Client: My target is a four-helix bundle protein from Candidatus Roizmanbacteria: MYRFENLIVWNKSLEVVKKIYLFSEKLNDFALKDQLRRAATSVPINIAEGSGAEKDKEFKRYLYISRKSLFETLACLKIIKLLYKKEDKTIEEKINEVGKLLNGLIKKVKLSV

My starting minibinder has 73 residues: SSISFASFNLDDFDFDDDESVIAAMALFMQLADQEIEEADDDEFEALADLGGERMRELFKRVDEVIARREAES

Predicted structure:
């Protein structure tokens, strides 16, 4: 069983959460702000929960849910850009990095039988 | 009848209309919550892969809209 604190993807996802909270601090669209923040925080939470799973299938399921939450984070950012012309490309770059790390971890879990 | 990842069709949305683009993204996020998080163990991987494919298609279309608007401004 992996300790999630040693996972690069978990640590990188915390950086995304921090950036999202700073980015959204002045956003007056409170419903979108809340949805964005919930989606972003769900990413590391699901990685951590999956790392405690007894079966690889359960671990992989949590990693897929984490990836879905990462996609939702990006969707919220694109909506904010469309509606309010507010963006931070460094956040999108970090999200893409986390996505690649998640996909790599999912593949690794499949191979561990 | 409900909409699913399989029936999600980008051509049903007007990507020149911001409200329509937001509706497409909101519907997709709703589908992701319903189908991936609630799928049984035998289905979740296939649904997650299909959802990922649909999301990438949606994001590509949205990025094209954003790029076009930036070129026009």
């Amino acid at each position: 069983m992996y300790r999630f604190e040693n996972l690069i993807v978990w640590n990188k996802s915390l950086e995304v959460v921090k950036k999202i909270y700073l980015f959204s601090e002045k956003l007056n669209d409170f419903a979108l702000k809340d949805q964005l923040r919930r989606a972003a925080t769900s990413v590391p939470i699901n990685i951590a929960e999956g790392s405690g799973a007894e079966k690889d299938k359960e671990f992989k399921r949590y990693l897929y849910i984490s990836r879905k939450s990462l996609f939702e984070t990006l969707a919220c950012l694109k909506i904010i850009k469309l509606l309010y012309k507010k963006e931070d490309k460094t956040i999108e770059e970090k999200i893409n990095e986390v996505g690649k790390l998640l996909n790599g971890l999912i593949k690794k879990v499949k191979l561990s039988v | 009848s409900s909409i699913s990842f399989a029936s999600f069709n980008l051509d049903d949305f007007d990507f020149d209309d911001d409200e329509s683009v937001i509706a497409a993204m909101a519907l997709f996020m709703q589908l992701a919550d319903q189908e991936i998080e609630e799928a049984d163990d035998d289905e979740f991987e296939a649904l997650a892969d299909l959802g990922g494919e649909r999301m990438r298609e949606l994001f590509k279309r949205v990025d094209e809209v954003i790029a076009r608007r930036e070129a026009e401004s």

What is the site like?

Consultant: It is a helical surface, with basic K57, K60, R61, R67 and K68 around Y64, then a hydrophobic stretch including F71, L74, A75, I79, L82 and L83, bordered by K78 and K81. The binder covers it with two helices and their connecting loop. Every structure and effect I describe comes from a computed model of the interface, not from measurement. Each step is compared with the reference, the best design so far.

Client: Does D41R+F59N make this a weaker binder?

Consultant: Yes, much weaker, by prediction. In the loop, D41 forms a salt bridge with target R61, whereas arginine finds no steady partner. On helix 2, F59 lies against target F71, L74, A75 and K78; asparagine keeps only L74. Either loss could be responsible.

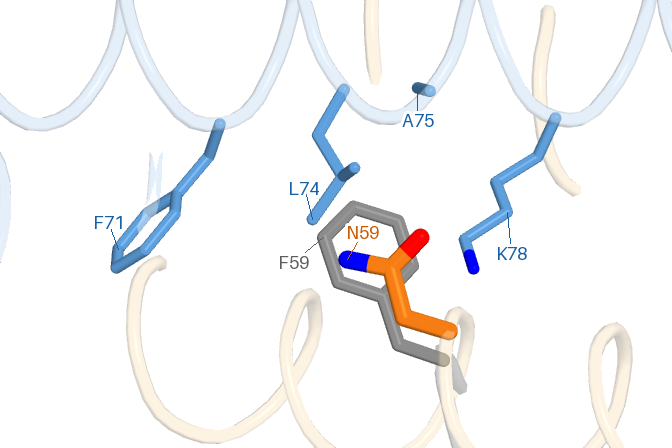
F59N beside target F71, L74, A75 and K78, with the old side chain gray, the new one orange and target residues blue. Dashes in these pictures mark polar contacts in a single prediction; the text follows the consensus of the predictions, so the two can differ.

Client: How would F44D+V62Y change engagement with the target?

Consultant: It should weaken engagement greatly. On helix 2, F44 rests against target K60, R61 and Y64, and aspartate makes no lasting contact. Tyrosine at 62 keeps valine's contact with target K78 and adds a hydrogen bond to its backbone, apparently without compensating.

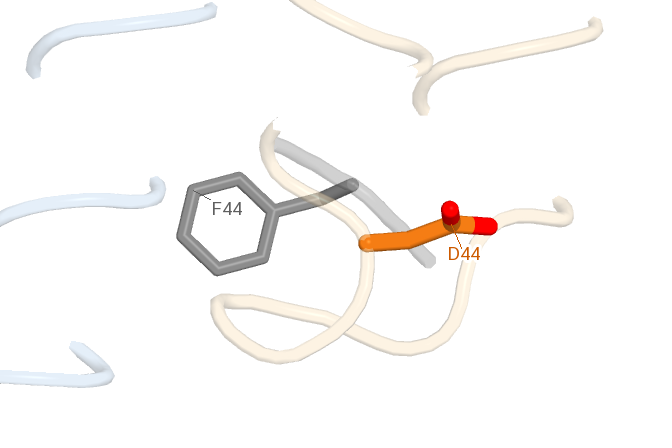
F44D, with the old binder laid onto the new pose and no target residue close enough to draw.

Client: Could D18M+I22M weaken the interaction?

Consultant: Unlikely; it should stay similar, so the reference stands. On helix 1, M18 settles against target L82, which aspartate only grazes, and M22 keeps isoleucine's contacts with target I79 and L83. Binder V21 loses L82, so the packing seems merely redistributed.

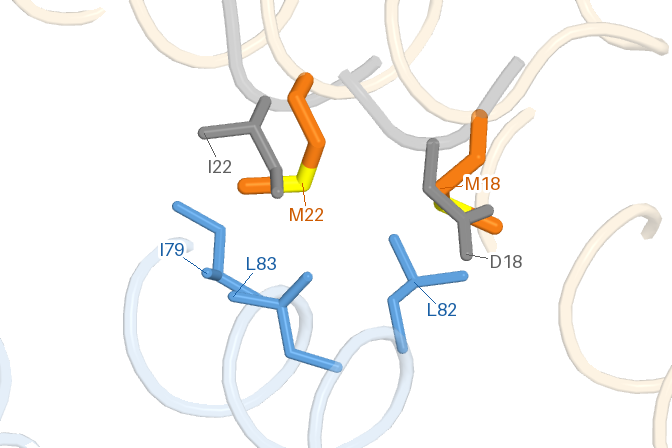
I22M and D18M beside target I79, L82 and L83.

Client: Does D18P+D33S+F44D bind less well than the reference?

Consultant: Yes, far less well in the model. P18 makes no steady contact, and S33 reduces a salt bridge with target K68 to a hydrogen bond. D44 pairs with target K60, but the ring's packing goes, as do the salt bridges from binder E45 to K60 and binder D41 to target R61.

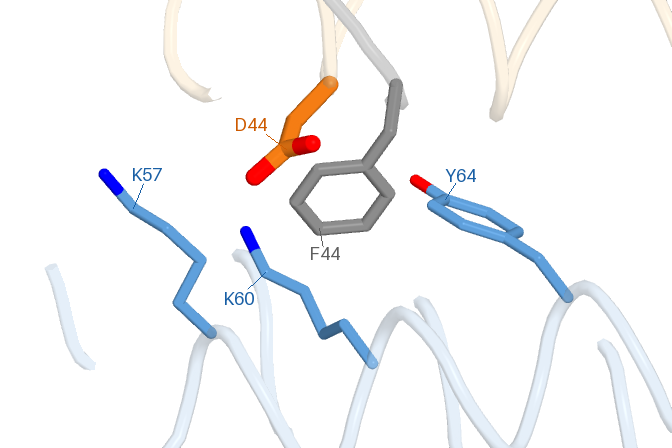
F44D with target K57, K60 and Y64, the old binder laid onto the new pose.

Client: Where does D40S+D63E+R69S stand relative to the reference?

Consultant: Behind it in predicted binding. Positions 40 and 69 are peripheral before and after. E63 keeps the salt bridge to target K78 and adds one to K81, but approaches target E92, while binder V62 loses K78. The like charge may offset the added pairing.

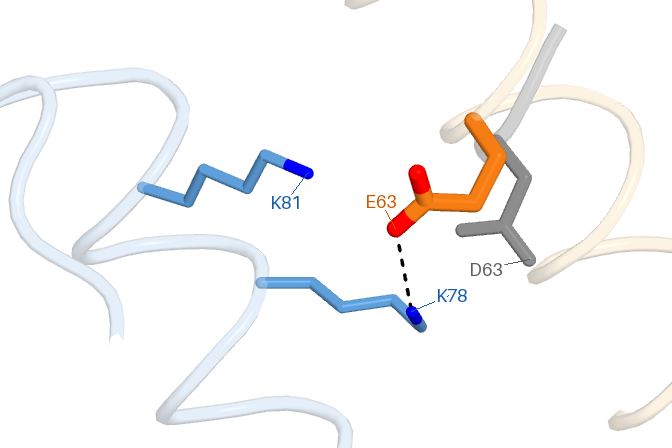
D63E beside target K78 and K81.

Client: Would ordering M29Y+D63W give me a better binder?

Consultant: No, I expect a far worse one. M29 lies against target E72 and A75, and tryptophan cannot replace D63's charge pairing with target K78. The variant has no reliable modelled placement, so its contacts offer no explanation.

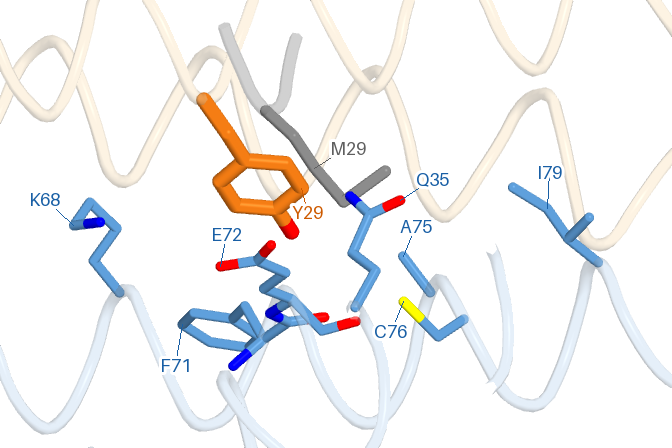
M29Y with target Q35, K68, F71, E72, A75, C76 and I79.

Client: Does A32D+D42R+D49E+V62Q weaken the binder?

Consultant: Yes, severely, according to the prediction. In the reference, A32 and V62 touch target K68 and K78, while D42 and D49 pair with target K57 and R67. Reversing the charge at 42 is a plausible cost, but the variant's position is too uncertain to tell.

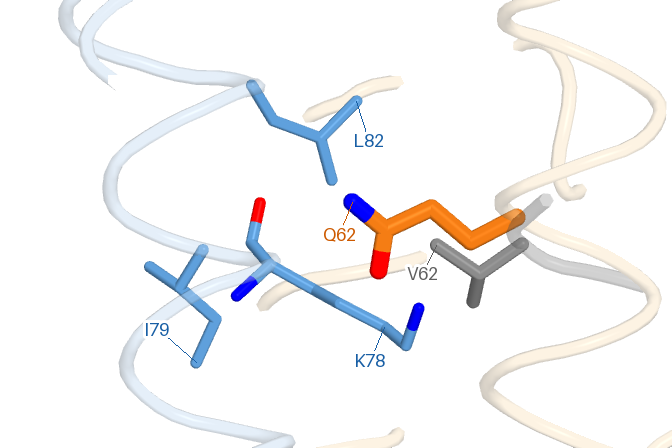
V62Q near target K78, I79 and L82, the variant laid onto the earlier design's pose.

Client: How would D33M+E45K+D63F+E70K change engagement?

Consultant: It is predicted to weaken it sharply. These acids pair with target K68, K60, K78 and K81, respectively. Again no trustworthy arrangement emerges, though removing acids and adding lysines probably suits this basic surface poorly.

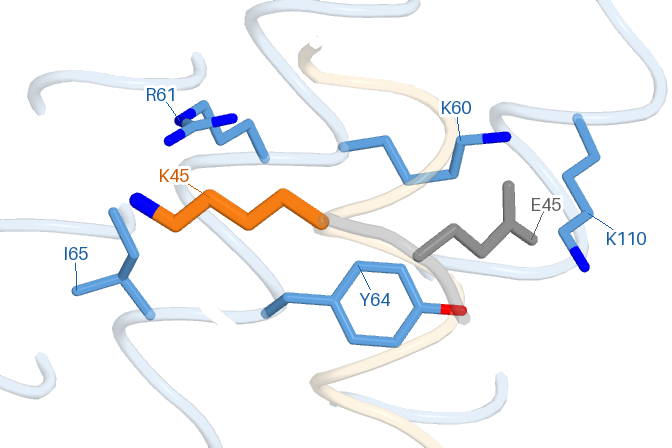
E45K near target K60, R61, Y64, I65 and K110, the variant laid onto the earlier design's pose.

Client: Could D33E+D63S weaken the interaction?

Consultant: Yes, it likely does. E33 keeps its charge yet loses the salt bridge to target K68, suggesting that length matters too. S63 offers target K78 only a hydrogen bond, and binder F59 loses touch with that lysine.

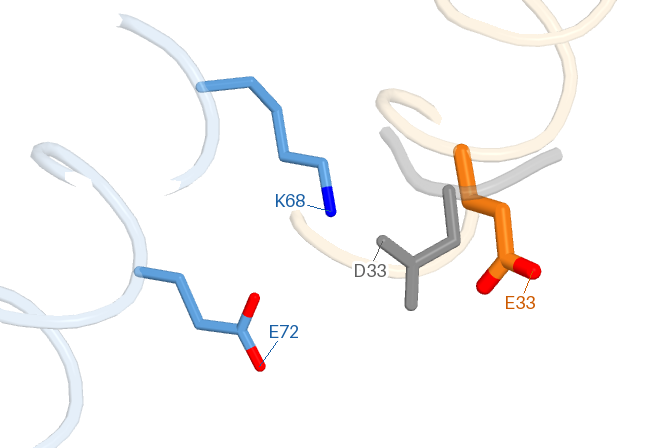
D33E beside target K68 and E72.

Client: Does M29S+E37D+R69W bind less well than the reference?

Consultant: Yes, the prediction is much poorer. Serine only brushes target E72, giving up methionine's packing there and on A75. D37 still pairs with target K68 but loses glutamate's contacts with R61 and I65. W69 gains target K85 at the edge, seemingly a poor trade for central packing.

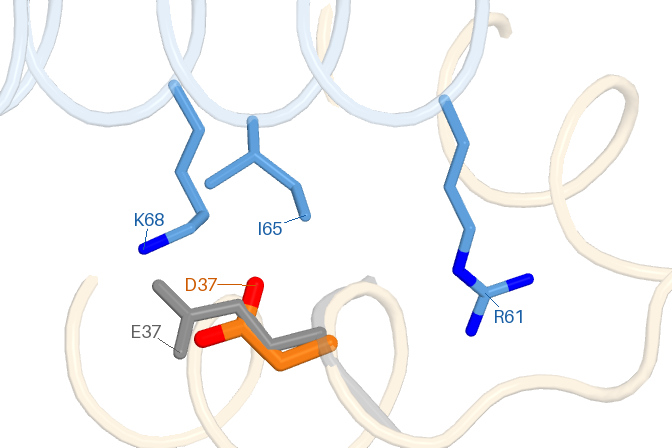
E37D beside target R61, I65 and K68.

Client: Where does F44H+F59D stand?

Consultant: Behind the reference, as modelled, so we still hold the starting design. H44 keeps target R61 and Y64 but loses K60. D59 forms a salt bridge with target K78 while abandoning F71, L74 and A75, a hydrophobic patch that probably disfavors a charge.

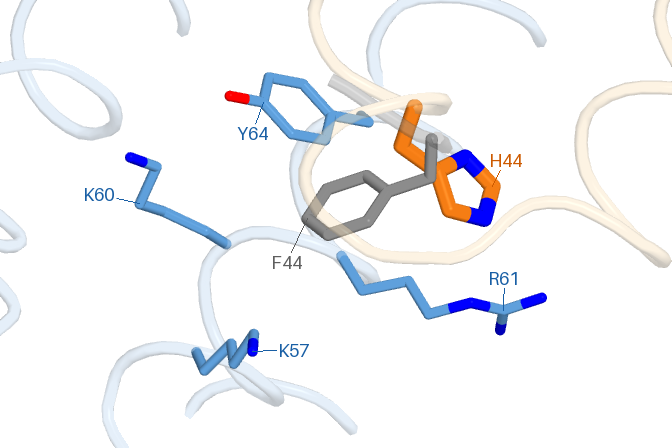
F44H beside target K57, K60, R61 and Y64.

Client: Would ordering D49E+M55F give me a better binder?

Consultant: Yes, a better one by prediction, and it becomes the reference. Both sit on helix 2. The longer E49 keeps the salt bridge to target R67 and also reaches Y64, packing against it and forming a hydrogen bond. F55 takes over methionine's contact with target F71, plausibly a good aromatic match. Their contributions cannot be separated.

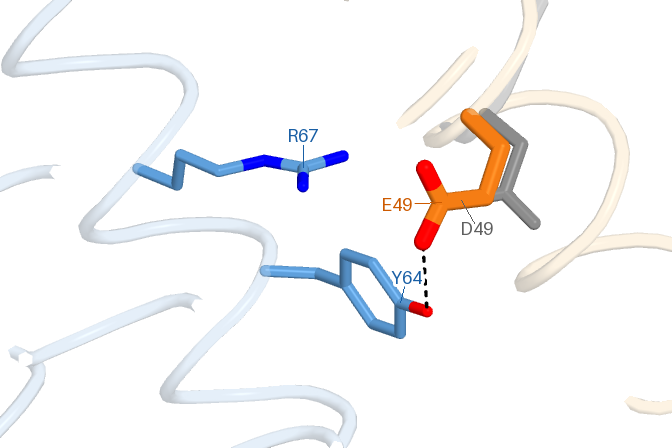
D49E beside target Y64 and R67.

Client: Does I22A+F44Q make this a weaker binder?

Consultant: No, predicted binding is about unchanged, and the reference stays. A22 keeps target L83 but loses I79. Q44 loses target I65, yet still lies against R61 and Y64 and hydrogen-bonds to the R61 backbone. Position 44 apparently can do without a ring.

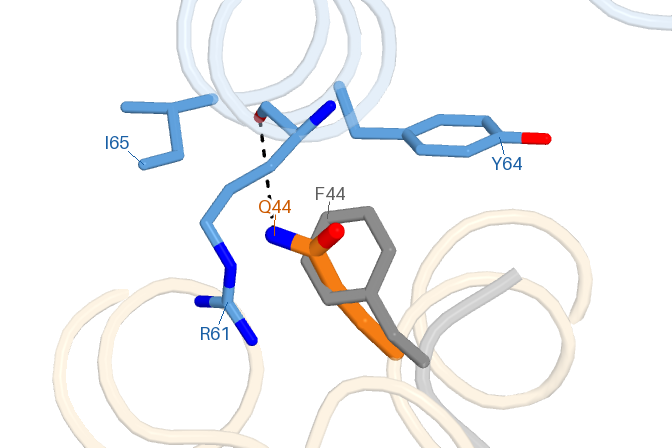
F44Q beside target R61, Y64 and I65.

Client: How would V21L+G51V+V62L change engagement?

Consultant: It should strengthen engagement, and all three carry forward. L21 and L62 keep the valines' partners, target L82 and K78, while V51 just skims target K68. Elsewhere, contacts are both gained and lost. Larger hydrophobic side chains may fit more snugly, and replacing glycine may steady helix 2, but the contacts don't settle it.

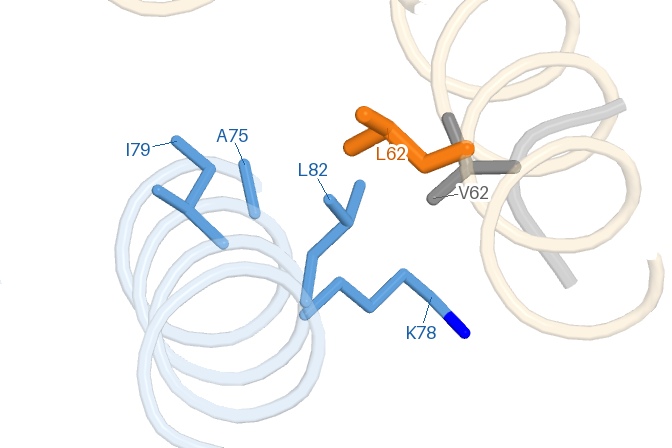
V62L beside target A75, K78, I79 and L82.

Client: Could M29F+D40L+V65A+E72A, with 72 being the binder's glutamate, weaken the interaction?

Consultant: Unlikely; it should strengthen it, making this the reference. F29 keeps methionine's current partners, target E72 and C76, and adds Q35 and A75, so the ring seems to fill this spot better. A65 still touches target L82, while binder positions 40 and 72 remain without steady partners. Binder L21 and L62 also gain target L83 and I79, respectively, so F29 cannot take sole credit.

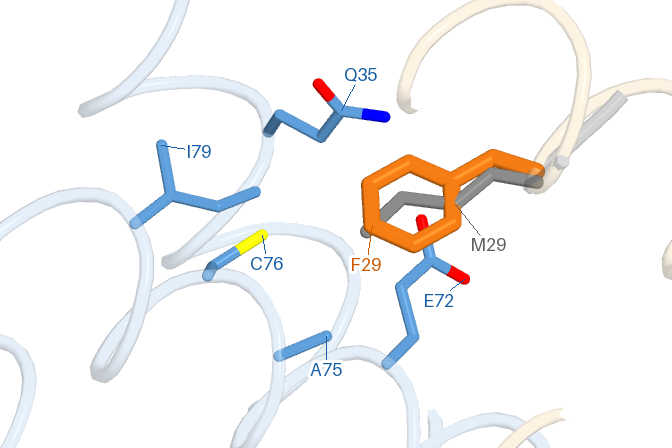
M29F beside target Q35, E72, A75, C76 and I79.

Client: Does L21V+E37D+F59A bind less well than the reference?

Consultant: No, about as well in the model, so the reference stays. V21 keeps target L82 and trades L83 for I79. Position 37 now only grazes target R61 with either acid. A59 retains just target K78, but binder M25 moves against target A75 and C76, perhaps compensating for the missing ring.

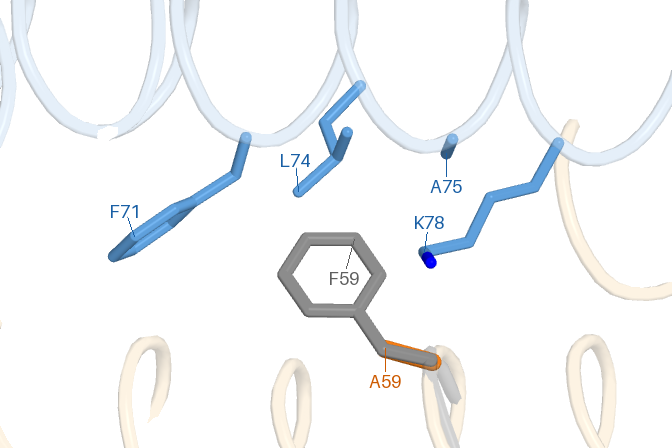
F59A beside target F71, L74, A75 and K78.

Client: Which design is best overall?

Consultant: The one carrying D49E+M55F, V21L+G51V+V62L and M29F+D40L+V65A+E72A. Its modelled interface is confident, and its predicted binding is far better than the start's: SSISFASFNLDDFDFDDDESLIAAMALFFQLADQEIEEALDDEFEALAELVGERFRELFKRLDEAIARREAAS

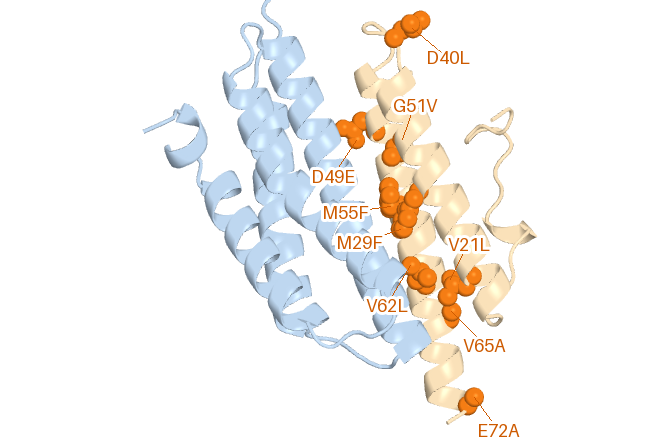
The whole final complex, target pale blue and binder pale orange, with side chains that differ from the start as orange spheres.

Client: What does this target want from a binder?

Consultant: The predictions favor hydrophobic packing supported by well-placed acids. Binder F29 covers target A75 and C76, F55 and F59 meet target F71, and L21 and L62 lie along target K78 to L83. The acids are binder D33 for target K68, D41 for K57 and R61, E45 for K60, E49 for R67 and Y64, and D63 for K78.

Binder 44 appears to need a side chain that lies against target R61 and Y64, such as phenylalanine or glutamine. Position 59 can take alanine in the improved design, whereas variants with asparagine or aspartate there fare worse.

The predictions discourage reversing the interface acids' charges, replacing D33 or D63, aspartate at 44, serine or tyrosine at 29, and tyrosine or glutamine at 62. Because the substitutions come in groups, each single-position preference remains an inference.